# Nanobody variants against a Burkholderiales S24/S26 peptidase domain protein

The target is a peptidase S24/S26A/S26B/S26C domain-containing protein from Burkholderiales.

Target sequence: MFGLGAPSPFDRNVVPAEIGRRKIPVISYVQAGRMTEMRTPFSPSDVFEYLMTDLDLSDRAFALEIRGKSMEPEFREGDHAIFEPAVPARPGDYVVAKNGGDEATFKKYRPRGISATGQEIFELSPLNDDFPTLRSDTQQLTVIAVLVEHRRYIRR

Starting nanobody, numbered sequentially along the chain: QVQLVESGGGLVQAGGSLTLSCVASGRTFIINTMGWFRQAPGKEREFVAAISTSSGYTNYADSVKGRFTISRDDAKNTVYLQMNSLKPEETAVYYCAARDWDNLGSGNNPYAYWGQGTQVTVSS

In silico complex, binder last:
């Protein structure tokens, strides 16, 4: 590039971006569901691709490709989402969780109370009203990770 | 790791009051819920009260509702148990406990961190 360090004579509506510092593996929903078993459930051969991010994430961070319509309109099939297991969910966060099936699910976290034994009661809510809400007191639910980055692709 | 330190226990007359405190230290940002449990001699440990650090919801054992109040000071990472109208049968070691979000027990994992306990003695 000619003129190294030369300022643009036009507007400054963009700034140089910092190169992403971390590779985040894109994995399957089955692999994400296995993370509740106290170790990384996948090998490098299980990674579909890597996303680069400038976020300071733990070594256990991962990405999923959004599938299905339960989180429309905010999250559309084919988007990527990056998740961090090492941070607690807050009311209204989006989470990856396991509900006893083989695969993880992606939903909105909504705390609802404390049980008589001191356990948190929460819901995992779809954004799409055509899909059911799951409750932690009617089925076993485990929050795996919290959404930290969402990528919508204008052209794929 | 998280450490929990209780204080405020002691001897009190029946009908009296005590305030217990529990200070959390270490990686406190991972804590989801803090609670109080108690264990009388020869009895199983039982739930007393809990507060969610993320939502502020509380709950109490039926035996203490209306007399005990749990509260939290986020800036100090401290949970309080105000115990009023104490009864002799509430004599026990009171334990502070915390549940976290790590992936070894994410979501509904059991309380993983425990204090050493503080003795409460209610004399008749």
């Amino acid at each position: 590039m000619f003129g190294l360090g030369a300022p643009s004579p036009f507007d400054r509506n963009v700034v140089p971006a910092e190169i992403g510092r971390r590779k985040i593996p894109v994995i399957s929903y089955v692999q994400a569901g296995r993370m509740t078993e106290m170790r990384t459930p996948f090998s490098p051969s299980d990674v579909f691709e890597y996303l680069m991010t400038d976020l300071d994430l733990s070594d256990r961070a991962f990405a999923l490709e959004i599938r299905g319509k339960s989180m429309e309109p905010e999250f559309r099939e084919g988007d990527h989402a990056i998740f961090e297991p090492a941070v607690p969910a807050r009311p209204g966060d989006y989470v990856v969780a396991k509900n006893g099936g083989d695969e993880a699910t992606f939903k909105k976290y909504r705390p609802r109370g404390i049980s008589a034994t001191g356990q948190e009661i929460f819901e995992l809510s779809p954004l799409n009203d055509d899909f059911p809400t799951l409750r932690s007191d009617t089925q076993q639910l485990t929050v795996i990770a919290v959404l930290v980055e969402h990528r919508r692709y204008i052209r794929r | 790791q998280v450490q929990l330190v209780e204080s405020g226990g002691g001897l009190v007359q029946a009908g009296g009051s005590l305030t217990l405190s529990c200070v959390a230290s270490g990686r406190t940002f991972i804590i989801n819920t803090m609670g109080w449990f108690r264990q009388a001699p020869g009895k199983e440990r039982e739930f007393v009260a809990a507060i969610s650090t993320s939502s502020g919801y509380t709950n109490y054992a039926d035996s203490v509702k209306g007399r005990f109040t749990i509260s939290r000071d986020d800036a100090k990472n401290t949970v309080y148990l105000q115990m009023n109208s104490l009864k002799p049968e509430e004599t026990a070691v009171y334990y502070c406990a915390a549940r976290d979000w790590d992936n070894l027990g994410s979501g509904n994992n059991p309380y993983a961190y425990w204090g050493q306990g503080t003795q409460v003695t209610v004399s008749s």

All structures and binding outcomes here are computational estimates, and none has been measured.

## Y57H, L104H and G107N

In the nanobody's CDR2, Tyr57 lies against target Pro111, Arg112 and Gly113, while Leu104 and Gly107 in CDR3 have no consistent partners. The variant ranks lower than the starting design, which remains the baseline. His104 reaches target Thr36 and Asn107 hydrogen-bonds to the backbone of target Ser136, but His57 loses target Pro111 and binder Trp101 leaves target Tyr109. The lost ring packing may outweigh the gains.

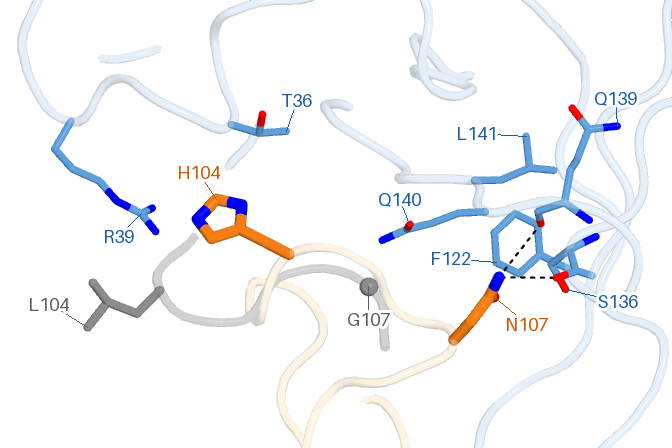
L104H and G107N near target Thr36 and Ser136, with old side chains gray, new ones orange and target residues blue. Here and below, any dashes link polar atoms that lie close in one sampled model; a bond that most other predictions lack is treated as absent in the text.

## S55G and S106K

Ser55 in CDR2 rests on target Pro111, and Ser106 in CDR3 grazes target Thr142 and Val143. These changes are predicted to destabilize the complex. No reliable binding mode emerges, so the cause is uncertain: glycine gives up a packing side chain, and lysine may be too long for its place.

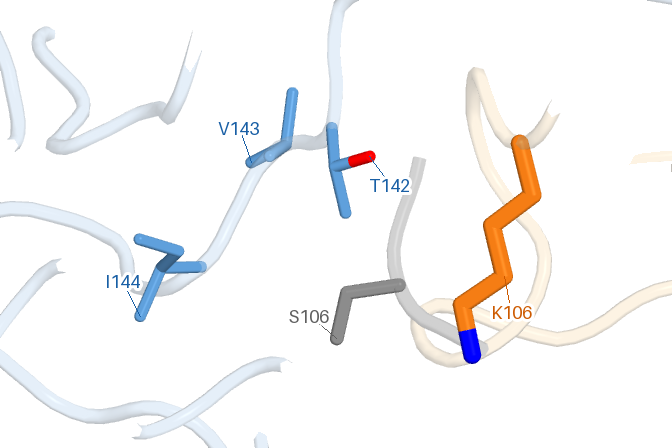
S106K beside target Thr142, Val143 and Ile144.

## D102P and G107R

Neither Asp102 nor Gly107, both in CDR3, holds a lasting contact with the target. The pair is predicted to be advantageous and enters the baseline. Arg107 packs and hydrogen-bonds with target Gln140, Pro102 brushes target Pro85, and binder Trp101 gains target Val87. Arginine's reach and proline's stiffening of the loop could each contribute.

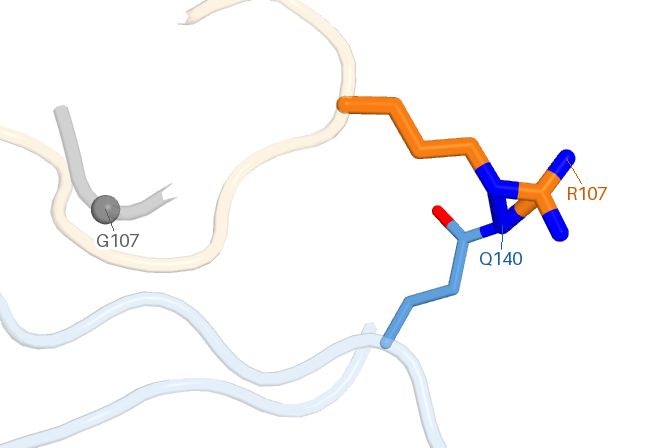
G107R beside target Gln140.

## S52G and L104P

Ser52 in CDR2 hydrogen-bonds to target Glu120. Leu104 now sits against target Tyr109 and Glu120 and pairs its backbone with that of target Val143. The variant is inferior by the score. Gly52 only skims target Ile114, and Pro104 only target Thr36. Glycine has no hydroxyl and proline no backbone NH, which may explain the missing bonds.

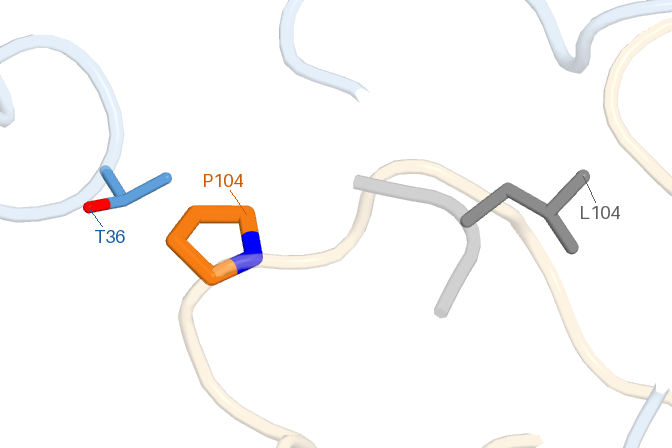
L104P near target Thr36.

## N59D and R107Y

Asn59 in CDR2 hydrogen-bonds to the backbone of target Ile114 and Ser115, while Arg107 engages target Gln140. Replacing both is predicted to be severely damaging, and the model cannot place the nanobody with confidence. Aspartate lacks asparagine's hydrogen-bond donor and may fit poorly against that backbone, though the tyrosine could also be responsible.

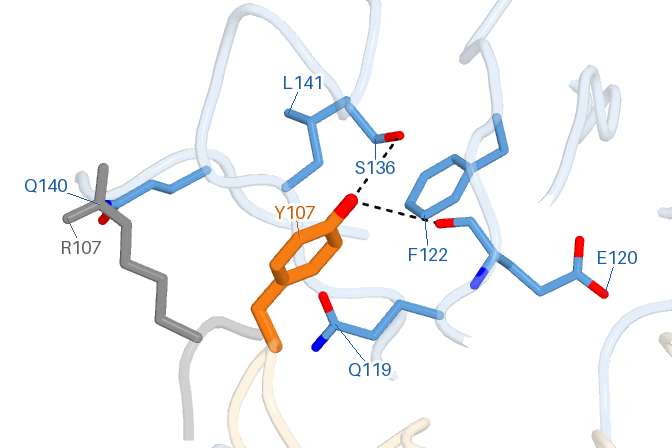
R107Y with target Phe122, Ser136, Gln140 and Leu141.

## N32Y and S106L

Asn32 in CDR1 just reaches target Glu120, and Ser106 lightly touches target Leu141 and Thr142. This variant ranks below the baseline. Tyr32 packs and hydrogen-bonds with target Tyr109 and Glu120, whereas Leu106 finds no regular partner. The richer contacts do not account for the drop.

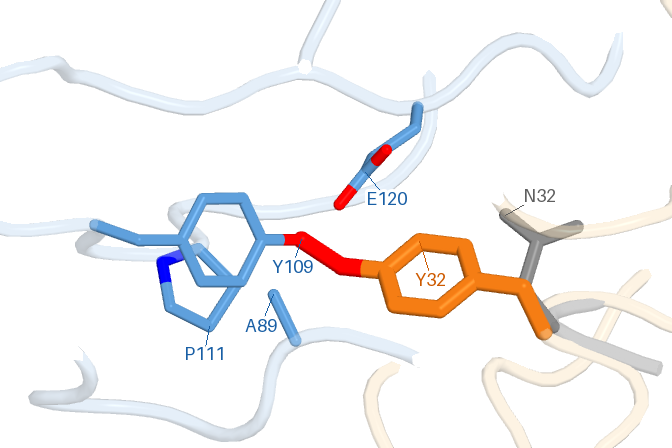
N32Y beside target Tyr109 and Glu120.

## I51L and G105N

Ile51 in CDR2 makes marginal contact with target Ile114, as Gly105 in CDR3 does with target Phe122, Leu141 and Thr142. The changes are predicted to be tolerated, ranking about level with the baseline, and are not kept. Leu51 behaves like isoleucine, and Asn105 hydrogen-bonds to target Thr142. That bond may merely replace one made with water.

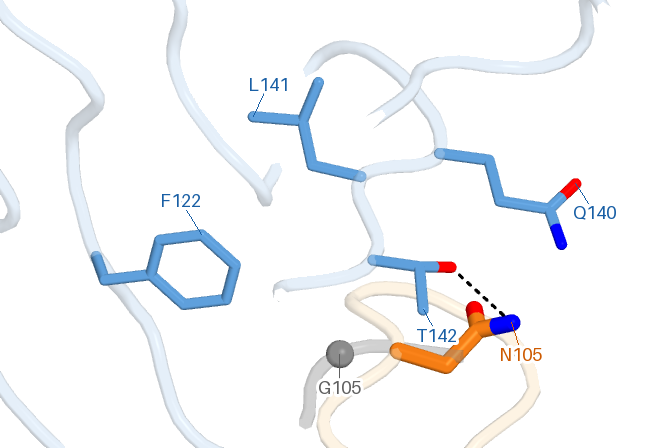
G105N with target Phe122, Leu141 and Thr142.

## A50L and N59P

Ala50 in CDR2 nestles against target Ile114, beside the backbone that Asn59 binds. The variant ranks far lower, with no dependable docking geometry. Leucine may crowd target Ile114, and proline cannot supply asparagine's hydrogen bonds. Aspartate at 59 also accompanied a steep fall, suggesting that the amide matters, although neither change was made alone.

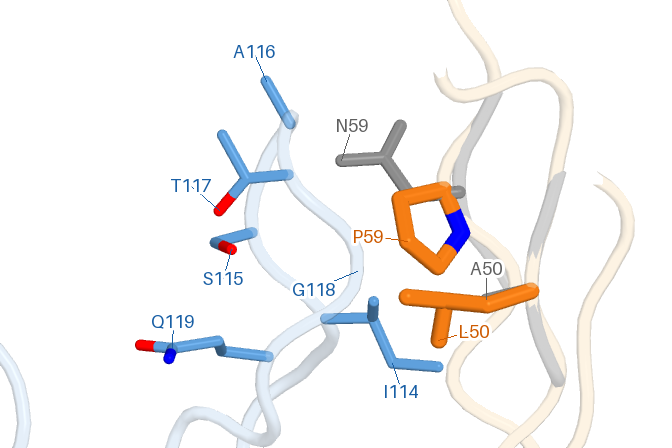
N59P and A50L along target Ile114 to Gln119.

## S52V and S55T

Ser52 bonds to target Glu120, and Ser55 contacts target Pro111. These substitutions are predicted to destabilize the complex greatly. Val52 packs on target Ile114, and Thr55 on target Pro91 and Pro111. Valine, like glycine earlier, cannot keep the hydroxyl's bond, and the branched side chains may also strain CDR2.

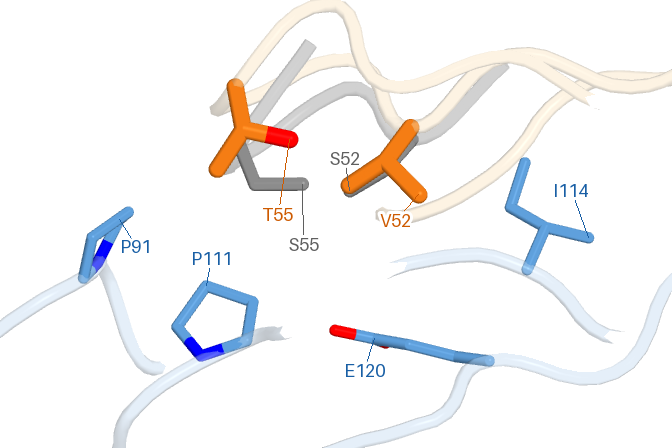
S55T and S52V with target Pro91, Pro111, Ile114 and Glu120.

## T33K and L104F

Thr33 in CDR1 is at the edge of contact with target Ile114, Gly118 and Glu120, while Leu104 meets target Tyr109, Glu120 and Val143. By the score the variant is far inferior, and its placement is unreliable. Either larger side chain might overfill the space near target Glu120.

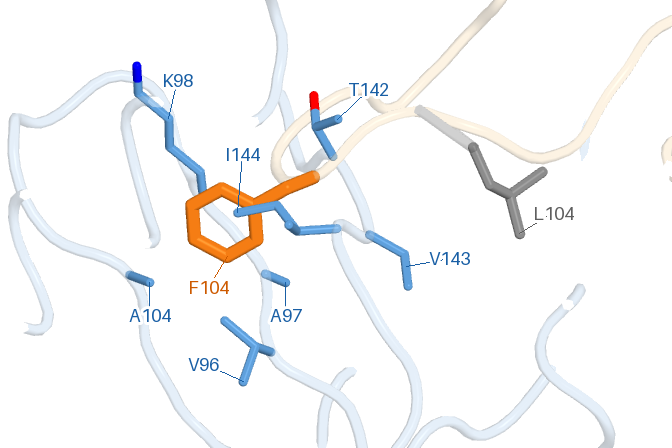
L104F near target Val96, Lys98, Thr142 and Val143.

## N32R and S106F

Asn32 has only a faint contact with target Glu120, and Ser106 with target Leu141 and Thr142. The pair is predicted to be very damaging and yields no trustworthy arrangement, even though arginine could in principle pair with the glutamate. Lysine, leucine and phenylalanine at 106 have all appeared in lower-ranking variants, hinting that a small residue suits it.

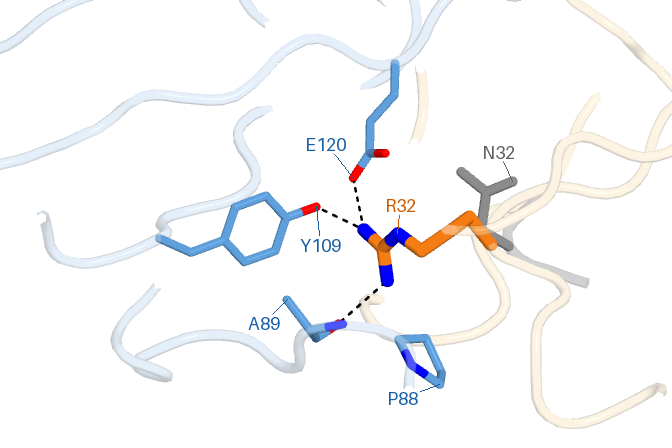
N32R with target Pro88, Ala89, Tyr109 and Glu120.

## P102D and R107S

Pro102 grazes target Pro85, and Arg107 binds target Gln140. Restoring aspartate and shortening the arginine to serine ranks lower. Neither replacement keeps a steady hold on the target. This supports the value of the earlier pair without showing which member matters more.

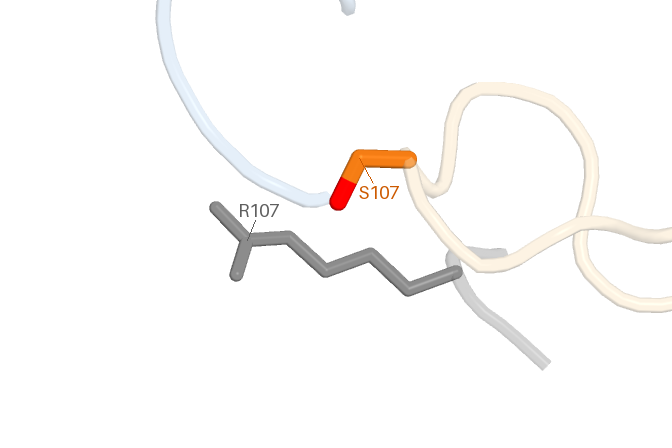
R107S, with no target residue close enough to draw.

## S52L and Y57W

Ser52 offers its hydroxyl to target Glu120, and Tyr57 covers target Pro111 to Gly113. The larger residues are predicted to be damaging. The nanobody shifts, with Leu52 against target Gly113, Ile114 and Glu120 and binder Ser54 on target Pro91, while Trp57 and binder Ser55 both lose target Pro111. The added packing apparently cannot offset losing this contact and the serine's bond.

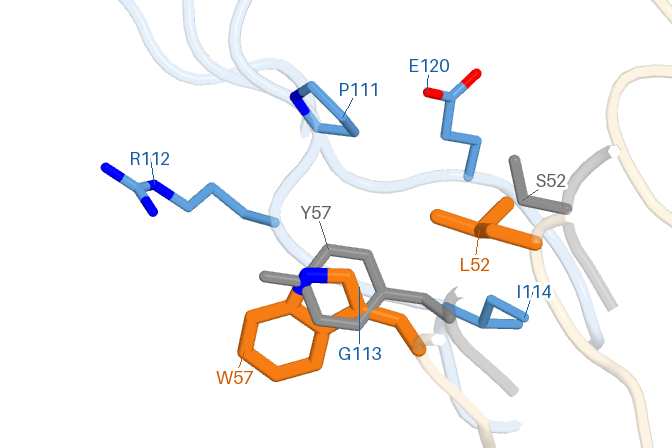
Y57W and S52L with target Pro111 to Ile114 and Glu120.

## R99L and D100L

Arg99 in CDR3 began with a salt bridge to target Glu120 but now only brushes target Gly118 and Gln119. Asp100 has no regular partner. The leucines are predicted to stabilize the complex and are carried forward.

Neither makes substantial contact, but the nanobody moves. Its Phe29 gains target Pro88, Asn32 bonds to target Tyr109, and Tyr57 gains target Ile114. Meanwhile its Ser55 leaves target Pro111, and Trp101 leaves target Val87 and Val143. The benefit is probably indirect, perhaps through reshaping CDR3.

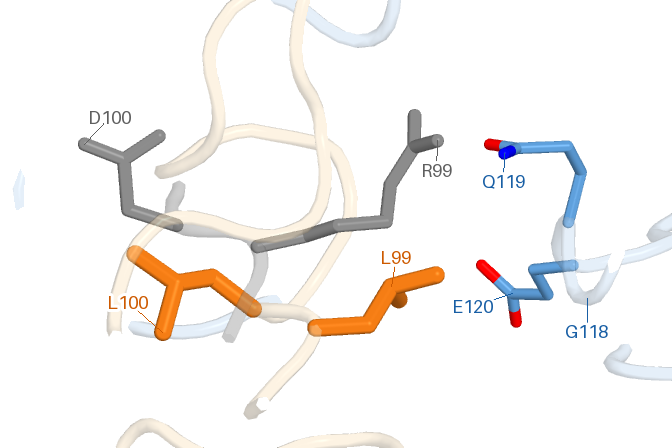
R99L and D100L near target Gly118, Gln119 and Glu120.

## F29D, N32L and W101A

In CDR1, Phe29 leans on target Pro88, and Asn32 hydrogen-bonds to target Tyr109 and Glu120. In CDR3, Trp101 spreads across target Pro88 to Pro91 and Tyr109. The variant is superior by the score and becomes the baseline.

Asp29 makes a backbone hydrogen bond with target Arg90, Leu32 packs on target Glu120, and Ala101 retains only target Pro88. These sparser contacts do not explain the gain. Removing the bulky rings may let CDR3 settle closer.

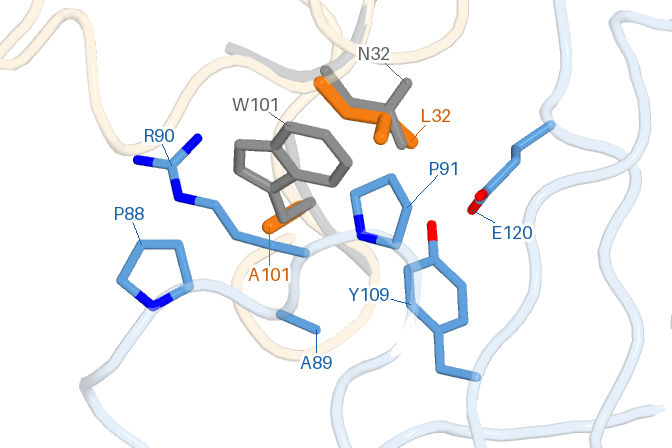
W101A and N32L with target Pro88 to Pro91, Tyr109 and Glu120.

## A101G and P110R

Within CDR3, Ala101 touches target Pro88, and Pro110 skims target Gln119. The variant ranks much lower, with no convincing bound position. Both changes allow more backbone freedom and could loosen the loop, and glycine also removes the methyl group available for packing.

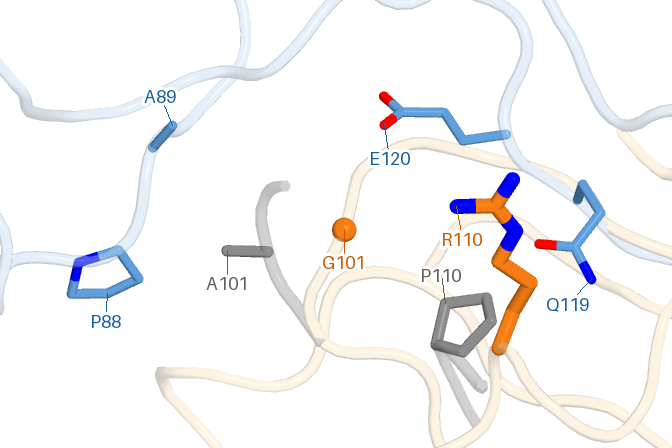
P110R and A101G with target Pro88, Ala89, Gln119 and Glu120.

## I51V and S55Y

Ile51 is barely in contact with target Ile114, and Ser55 now lacks a steady partner. These changes are predicted to be advantageous, and the baseline takes both. Val51 remains peripheral, while Tyr55 packs on target Pro91 and Pro111. Binder Ser52 gains target Ile114, and binder Ser54 moves from target Pro91 to Pro111. An aromatic face suits proline rings and is broader than the threonine tried earlier, making tyrosine the likelier contributor, though it is not tested alone.

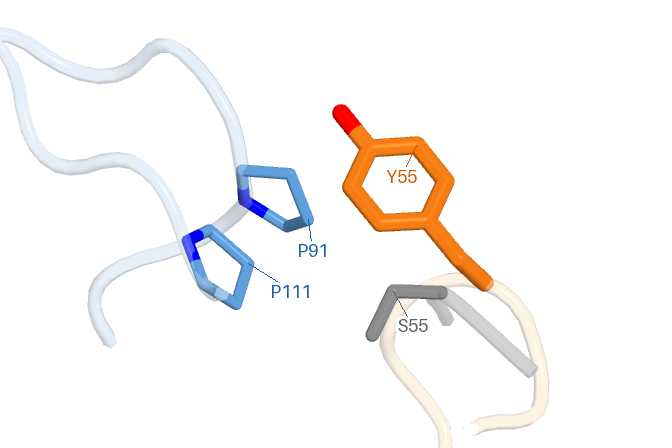
S55Y beside target Pro91 and Pro111.

## S54L, P102T and N103T

Ser54 in CDR2 contacts target Pro111, and Pro102 now sits against target Ala89, Tyr109 and Val143. Asn103 in CDR3 hydrogen-bonds to the backbone of target Pro85, Val87 and Ala89 and packs on target Val143 and Ile144. The variant is predicted to destabilize the complex severely.

Leu54 reaches target Pro91 and Pro111, and binder Tyr57 bonds to the latter's backbone, but both threonines lose hold of the target. Binder Leu104 also releases target Ala86 and Pro88, and binder Asn108 loses its bond to target Gln140. The disengagement of CDR3 is the probable cause.

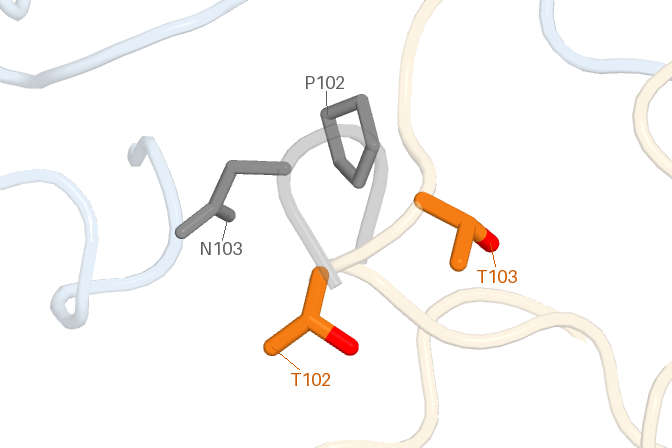
N103T and P102T, with no target residue close enough to draw.

## The resulting design

The best design is the baseline established by I51V and S55Y. It also carries F29D, N32L, R99L, D100L, W101A, D102P and G107R, ranks far above the start and has a confidently predicted interface.

Final sequence: QVQLVESGGGLVQAGGSLTLSCVASGRTDIILTMGWFRQAPGKEREFVAAVSTSYGYTNYADSVKGRFTISRDDAKNTVYLQMNSLKPEETAVYYCAALLAPNLGSRNNPYAYWGQGTQVTVSS

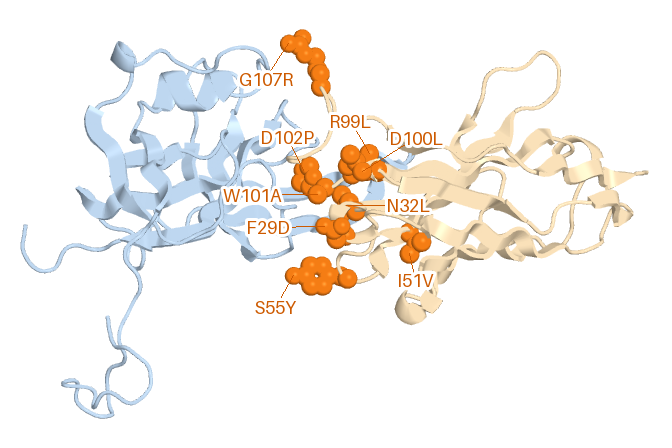
The final complex, with the target pale blue, the binder pale orange and side chains that differ from the start as orange spheres.

## What this target wants

Along target Pro111 to Gly118, the predictions favor aromatic packing supported by small residues and backbone hydrogen bonds. Binder Tyr55 covers target Pro91 and Pro111, and Tyr57 follows target Pro111 to Ile114. Binder Ala50 and Ser52 fit against target Ile114, while the amide of Asn59 binds the backbone of target Ile114 and Ser115. The nanobody's framework Phe47 and CDR3 Tyr111 meet the target around Gly118.

At the target's Pro85 to Ala89 loop and nearby Val143, they favor a compact CDR3: small Ala101, rigid Pro102, Asn103 for backbone bonds and aliphatic Leu104 for packing. Binder Leu32 contacts target Glu120, and binder Asn108 bonds to target Gln140. Arg107 is retained but is not among the final contacts.

The predictions discourage replacing binder Ser52, Tyr57, Asn59, Pro102 or Leu104, enlarging Ser106, and probably giving up Asn103 or loosening CDR3. Because changes always come in groups, these preferences are inferences. Extra contacts alone are a poor guide, since several variants add them and still rank lower.